Engineer: A cysteine sits in one loop of the site on our target, gamma-interferon-inducible lysosomal thiol reductase from Elasmobranchii, the sharks and rays.

The target sequence is: MKLHVELTIVLFLWAVMGRCITAETRLRSPVQLSLFYETLCPDCRNFMNNELCPTWFRLEEAMNILLIPFGNAKEIQDGQNWQFHCQHGEGECQGNIIQACMIHYLKNATSYMPVICCMESASSPLTDAQSCLQVHAPTVLWDTIISCVNGSKGNELMHQNAQMTNELEPPHNYVPWILINGEHSEELQYHAENDLFSLVCNTYIGGGICDLSEDI

The starting 65-residue minibinder is: RDPAPAYPTAEDVWGLFLVYIDTHGEDMTGDELLESFIALVRENYPDADLDPDALEARYWEWAAQ

Predicted structure:
């Protein structure tokens, strides 16, 4: 008698627990946006300035961001270090490393997105990197970023970004390369580049911030 | 959009070689640079647009400037 009642309660709790977990995960899951890019590419900068940055600041509660600066760069292992060749020259390699270091030390998109958006909207992303950091994330010192860029940490971070870029399935054919919830398609890419706000809100099933303003 | 070729192009290979020369140029002869770099490219990028004779010709022309 007691064992049957306990087993029935456990099975019921498992069924209820499974339904609740599934429902809550689906209703509260932010849209994952992964951007594979390079820092001096005009189309990457245009996507960030016209679509990603404005959308992020309106919809950050509905989005998780993964930024991977490397793009169409190439790497070669040279002893214990990696050497990089970047499509838009050495300045792009430096910009990629700077942003990889900023992402690493600022930790969260709430902190690093204002800095990176500042850099990509500037006329000279490299020369404005220090001022963008100081204005938008003053608790992280520029010297911390530069030590990363010039040291083994920046080299390691760039190699990690190279690995993530080279492991893309399917391989990227261009930059900017955009994944929505881990998926790339020409349809998703076109929508992200032309109306990222609507793409995010149509993908996000959580209500609230994605409700039309006219409904309020 | 900036296209991404499926394999490193001849210009990608040249760009990597310039970085390699900058790192090793004081410690290696031109022949050593070419031989060791070609081996690295073949190991890391078996499908790269690598023509050893063209790379060598380009290197000696560049080095003469």

Analyst: All structures and binding outcomes here come from computed models of the complex, with nothing measured. Each variant is compared with the reference, the best design so far, and every mutation is in the binder.

Engineer: Does Leu40Met gain or lose affinity?

Analyst: It loses predicted affinity. In the second helix, either side chain rests against target Ile76, but binder His24 stops packing against target Asp78. The more flexible methionine may support this region less well.

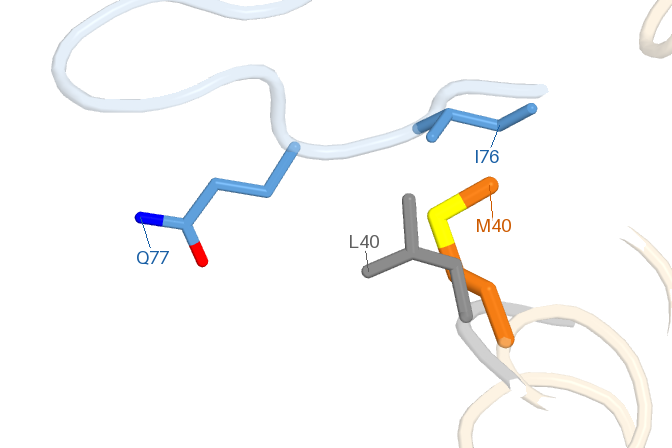
Leu40Met, with the old side chain gray, the new one orange, and target Ile76 and Gln77 blue. These views use one predicted model apiece and draw its polar contacts as dashes; only those that persist from model to model count as bonds in the text.

Engineer: Does Arg1Asp impair binding?

Analyst: Yes, modelled binding is impaired. Arg1 begins the binder's N-terminal loop and forms salt bridges with target Glu186 and Glu193. Aspartate gives these up and puts negative charge near target Asp43 and Glu193, probably turning attraction into repulsion.

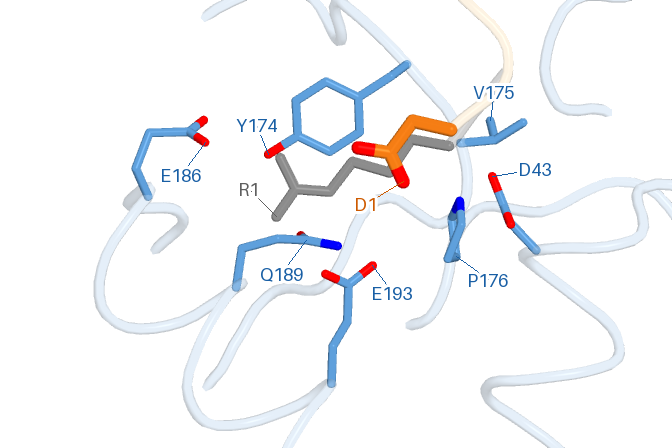
Arg1Asp with target Asp43, Tyr174, Glu186 and Glu193.

Engineer: What is the effect of Phe37Ile?

Analyst: Positive, by prediction, so this becomes the reference. In the second helix, phenylalanine packs against target Ile76, whereas isoleucine only grazes it. Meanwhile, binder Thr23 gains a hydrogen bond to target Gln83, and binder Tyr45 meets target Lys74. The smaller side chain may let its neighbours settle closer.

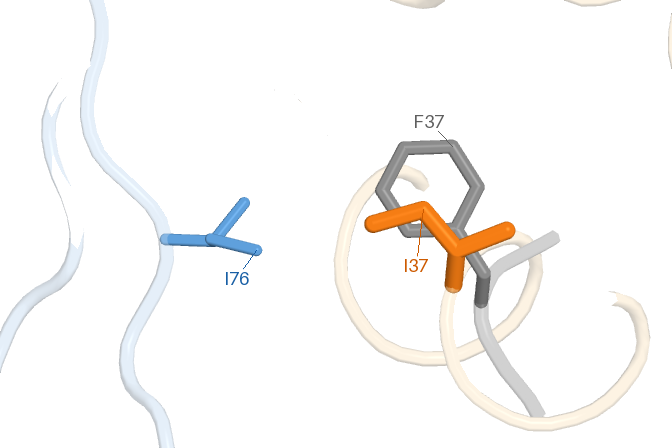
Phe37Ile beside target Ile76.

Engineer: Is Asn44His+Tyr45Glu a stronger binder or a weaker one?

Analyst: A much weaker one in the model. Position 44, ending the second helix, moves from target Ile76 to Gln77. In the following loop, glutamate loses tyrosine's packing against target Lys74 and its hydrogen bond to the target's Glu75 backbone. That loss is a plausible cause, though the two mutations are not separated.

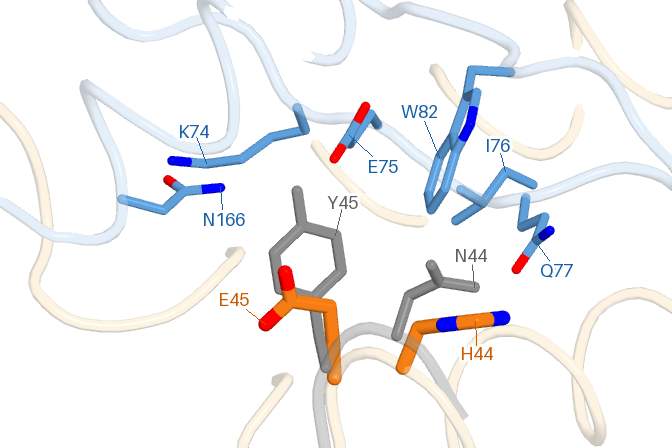
Asn44His+Tyr45Glu with target Lys74, Glu75, Ile76 and Gln77.

Engineer: Would you estimate that Asp2Tyr strengthens, weakens or preserves binding?

Analyst: It preserves predicted binding, and the reference keeps Asp2. Tyrosine gives up hydrogen bonds to target Asn72 and His88, but removes a negative charge near target Glu38 and Asp43. It packs against target Cys41, Gln87 and His88 and retains the backbone hydrogen bond with Val175. The gains and losses may cancel.

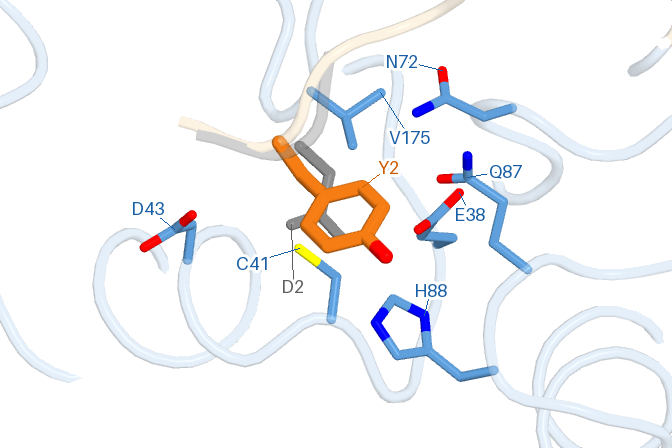
Asp2Tyr among target Glu38, Cys41, Asp43, Asn72, Gln87, His88 and Val175.

Engineer: Could Leu16Phe weaken the interaction?

Analyst: Unlikely; it is expected to strengthen it, and it is carried forward. From the first helix, leucine covers target Lys74, Glu75, Ile76 and His85. Phenylalanine also reaches Gln83 and Phe84, suggesting that a broad ring fits these strands better. Binder Pro5 and Asp12 gain hydrogen bonds to target Lys74 and His85 respectively, although binder Thr23 loses its bond.

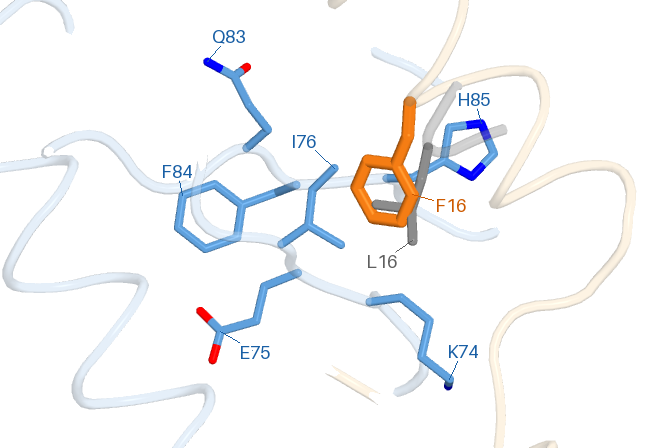
Leu16Phe with target Lys74 to Ile76 and Gln83 to His85.

Engineer: Does affinity rise or fall with Pro8Arg+Glu11Asp?

Analyst: Predicted affinity falls sharply. In the reference, the binder's loop residue Pro8 lies against target Lys74, while its first-helix Glu11 just brushes target His85. The variant cannot be placed reliably on the target, so contacts cannot explain the loss.

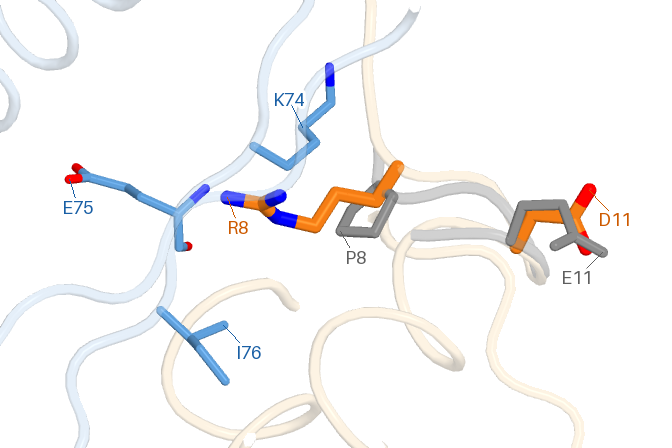
Pro8Arg+Glu11Asp laid onto the earlier design's pose, with target Lys74, Glu75 and Ile76.

Engineer: Is binding impaired by Asp2Ile?

Analyst: Yes, according to the prediction. Isoleucine only skims target Asn173 and Tyr174, losing the packing against Cys41 and Gln87 and the hydrogen bonds with Asn72, His88 and Val175. Since tyrosine is tolerated, charge is unlikely to be the issue. Branching close to the backbone may unseat the loop.

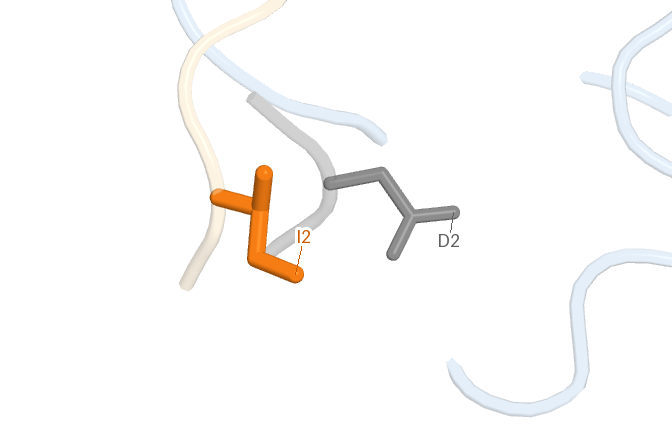
Asp2Ile, with the old binder laid onto the new pose and no target residue close enough to draw.

Engineer: How would you sum up the effect of Leu40Glu+Tyr45Phe?

Analyst: Strongly negative for modelled binding. Binder Leu40 touches target Asp78 in the reference, but glutamate finds no stable contact, perhaps because the acids repel. Phenylalanine still meets target Lys74 but lacks the hydroxyl to bond with the Glu75 backbone. The whole binder shifts, and neither mutation can be blamed alone.

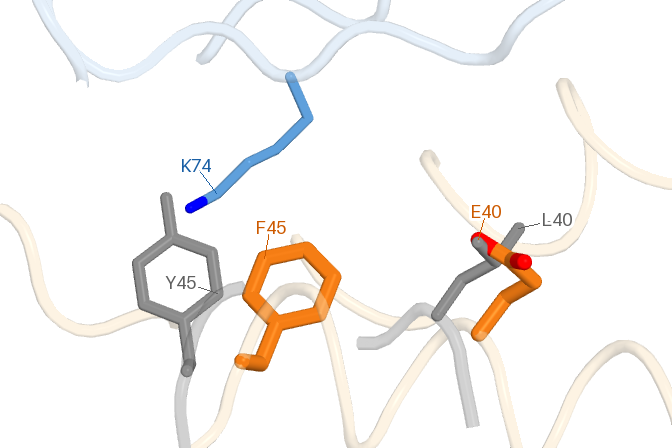
Leu40Glu+Tyr45Phe near target Lys74, with the old binder laid onto the new pose.

Engineer: Which describes Tyr45Asn better, stronger or weaker?

Analyst: A weaker binder, as computed. Asparagine keeps the hydrogen bond to the target's Glu75 backbone but loses the packing against Lys74. The bond alone seems insufficient, so tyrosine's ring probably contributes too.

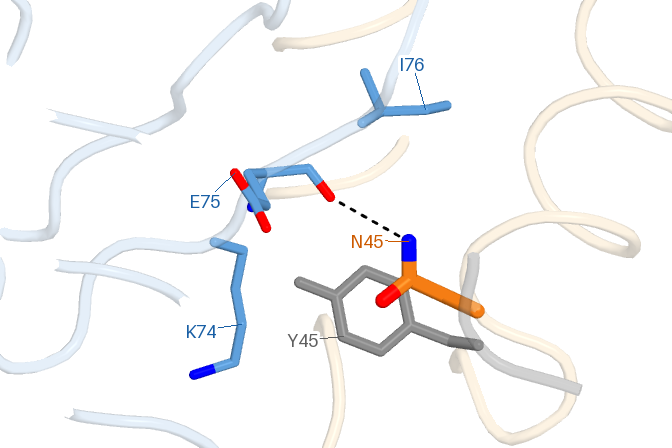
Tyr45Asn beside target Lys74, Glu75 and Ile76.

Engineer: What is your best estimate for Phe16Leu+Val19Pro?

Analyst: It weakens predicted binding. Leucine gives up the contact with target Gln83, which position 19 hardly reaches as either valine or proline. Binder Pro5 and Asn44 also lose hydrogen bonds to the target. This reverses an earlier gain, and proline may additionally strain the first helix.

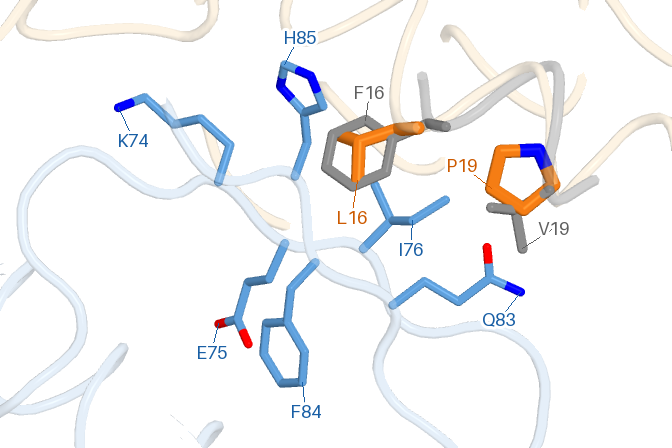
Phe16Leu+Val19Pro with target Lys74 to Ile76 and Gln83 to His85.

Engineer: Could Ala4Leu weaken the interaction?

Analyst: Yes, a large weakening is predicted. In the N-terminal loop, leucine keeps alanine's packing against target His172 and Asn173 and its backbone hydrogen bond with Asn173. It adds contact with target Asn72, while binder Asp2 leaves target Gln87. Crowding is possible, but these contacts do not explain so large a loss.

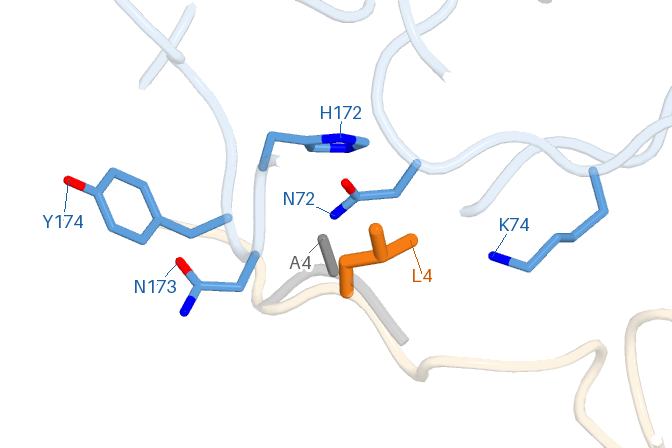
Ala4Leu among target Asn72, His172, Asn173 and Tyr174.

Engineer: Does Pro8Tyr gain or lose affinity?

Analyst: It loses a great deal of predicted affinity. Tyrosine still meets target Lys74 and adds a hydrogen bond to the Glu75 backbone. However, binder Asn44 loses its hold on target Ile76 and Gln77. Proline's compact, rigid ring may help position the binder.

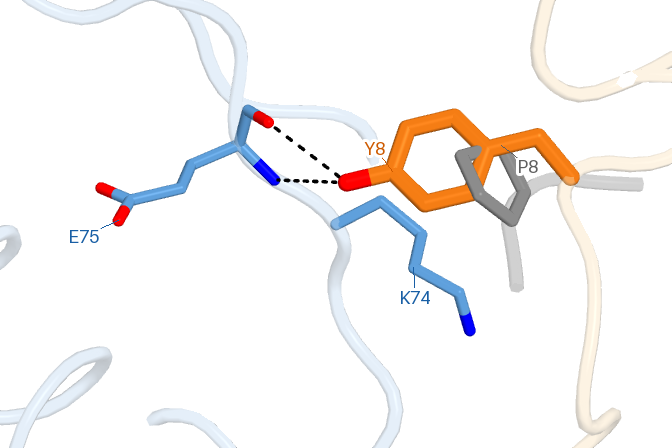
Pro8Tyr beside target Lys74 and Glu75.

Engineer: Does Asp12Glu impair binding?

Analyst: Yes, severely in the model. From the first helix, aspartate packs against target Lys74 and hydrogen-bonds to His85, whereas glutamate merely rests against His85. The charge is unchanged, so the extra length probably misplaces the carboxylate.

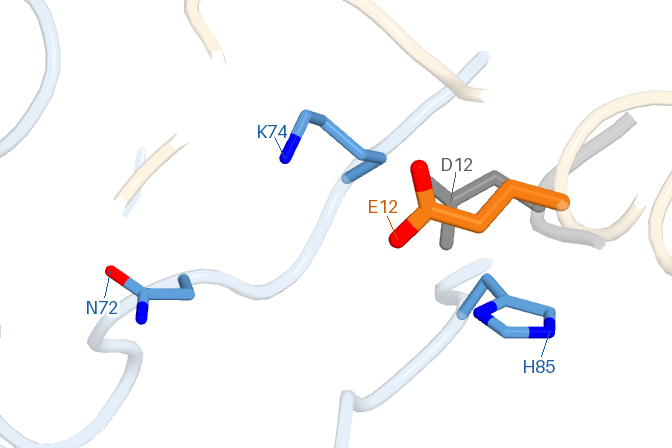
Asp12Glu with target Asn72, Lys74 and His85.

Engineer: What is the effect of Phe16His?

Analyst: Negative, by prediction. Histidine keeps most of phenylalanine's contacts and adds a hydrogen bond to target Gln83, but loses target Lys74. A smaller, more polar ring appears to cover this surface less well.

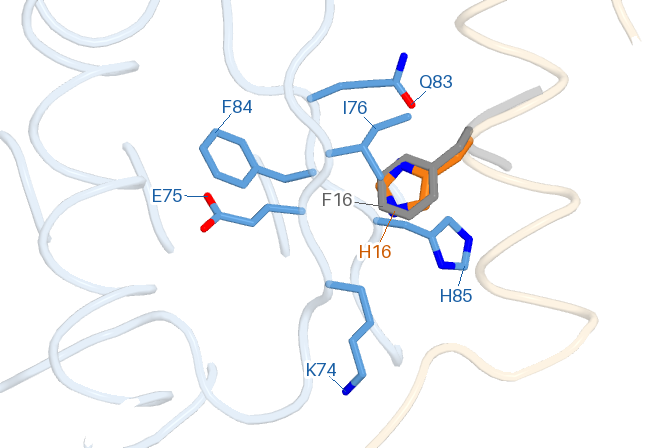
Phe16His with target Lys74 to Ile76 and Gln83 to His85.

Engineer: Is Phe16Gln stronger or weaker than the reference?

Analyst: It is expected to bind far more weakly. Glutamine hydrogen-bonds to the target's Gln83 backbone, but its packing shrinks to Ile76 and His85. Again, a new polar bond seems a poor exchange for broad coverage.

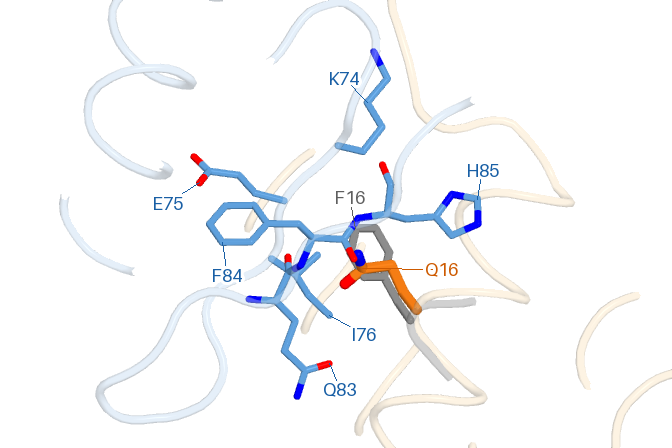
Phe16Gln with target Lys74 to Ile76 and Gln83 to His85.

Engineer: Would Pro5Ser+Asn44Gln strengthen, weaken or preserve binding?

Analyst: It strengthens predicted binding and becomes the reference. Serine keeps the loop's backbone hydrogen bond to target Lys74. Glutamine keeps asparagine's contact with target Ile76 and its bond to the Gln77 backbone, and adds packing against Gln77. Binder Leu40 and Tyr45 lose contact with target Asp78 and Lys74 respectively, so those contacts appear dispensable. Glutamine's reach may help, but neither mutation is tested alone.

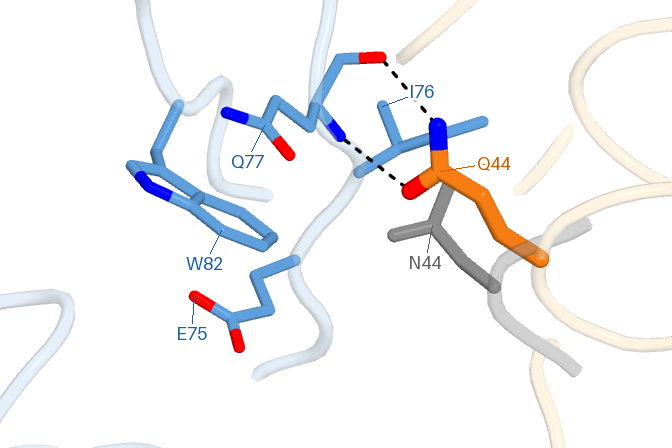
Asn44Gln with target Glu75, Ile76, Gln77 and Trp82.

Engineer: Which design is best overall?

Analyst: The one carrying Pro5Ser+Leu16Phe+Phe37Ile+Asn44Gln. It has a confidently modelled interface and is predicted to bind far better than the start.

Its sequence is: RDPASAYPTAEDVWGFFLVYIDTHGEDMTGDELLESIIALVREQYPDADLDPDALEARYWEWAAQ

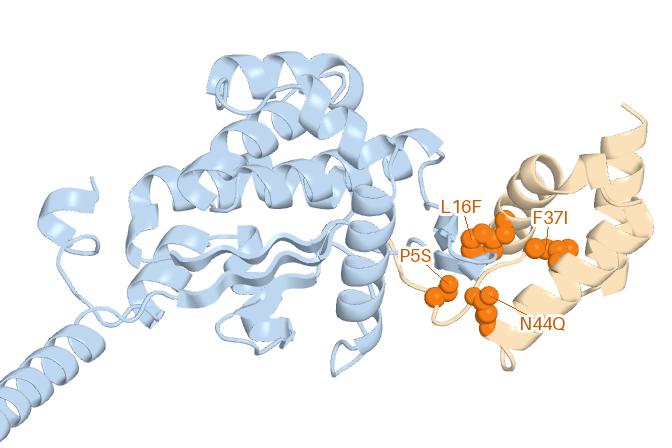
The final complex, with the target pale blue, the binder pale orange, and side chains that differ from the start as orange spheres.

Engineer: What does this target want from a binder?

Analyst: In the binder's N-terminal loop, the predictions favor a positive Arg1 facing target Glu186 and Glu193, aspartate or tyrosine at position 2 with its backbone paired to target Val175, a small Ala4, and Pro8.

Against the target's strands, they favor a short acid at binder position 12 for target His85, a broad nonpolar ring at 16, isoleucine over phenylalanine at 37, and leucine at 40 beside target Ile76. Binder Tyr45 supplies both a ring and a hydrogen bond to the target's Glu75 backbone, while binder Ser5 and Gln44 are supported only as a pair.

They disfavor an acid at position 1, isoleucine at 2, bulky replacements at 4 or 8, longer side chains at 12 or 40, and polar residues at 16, even when these add a hydrogen bond.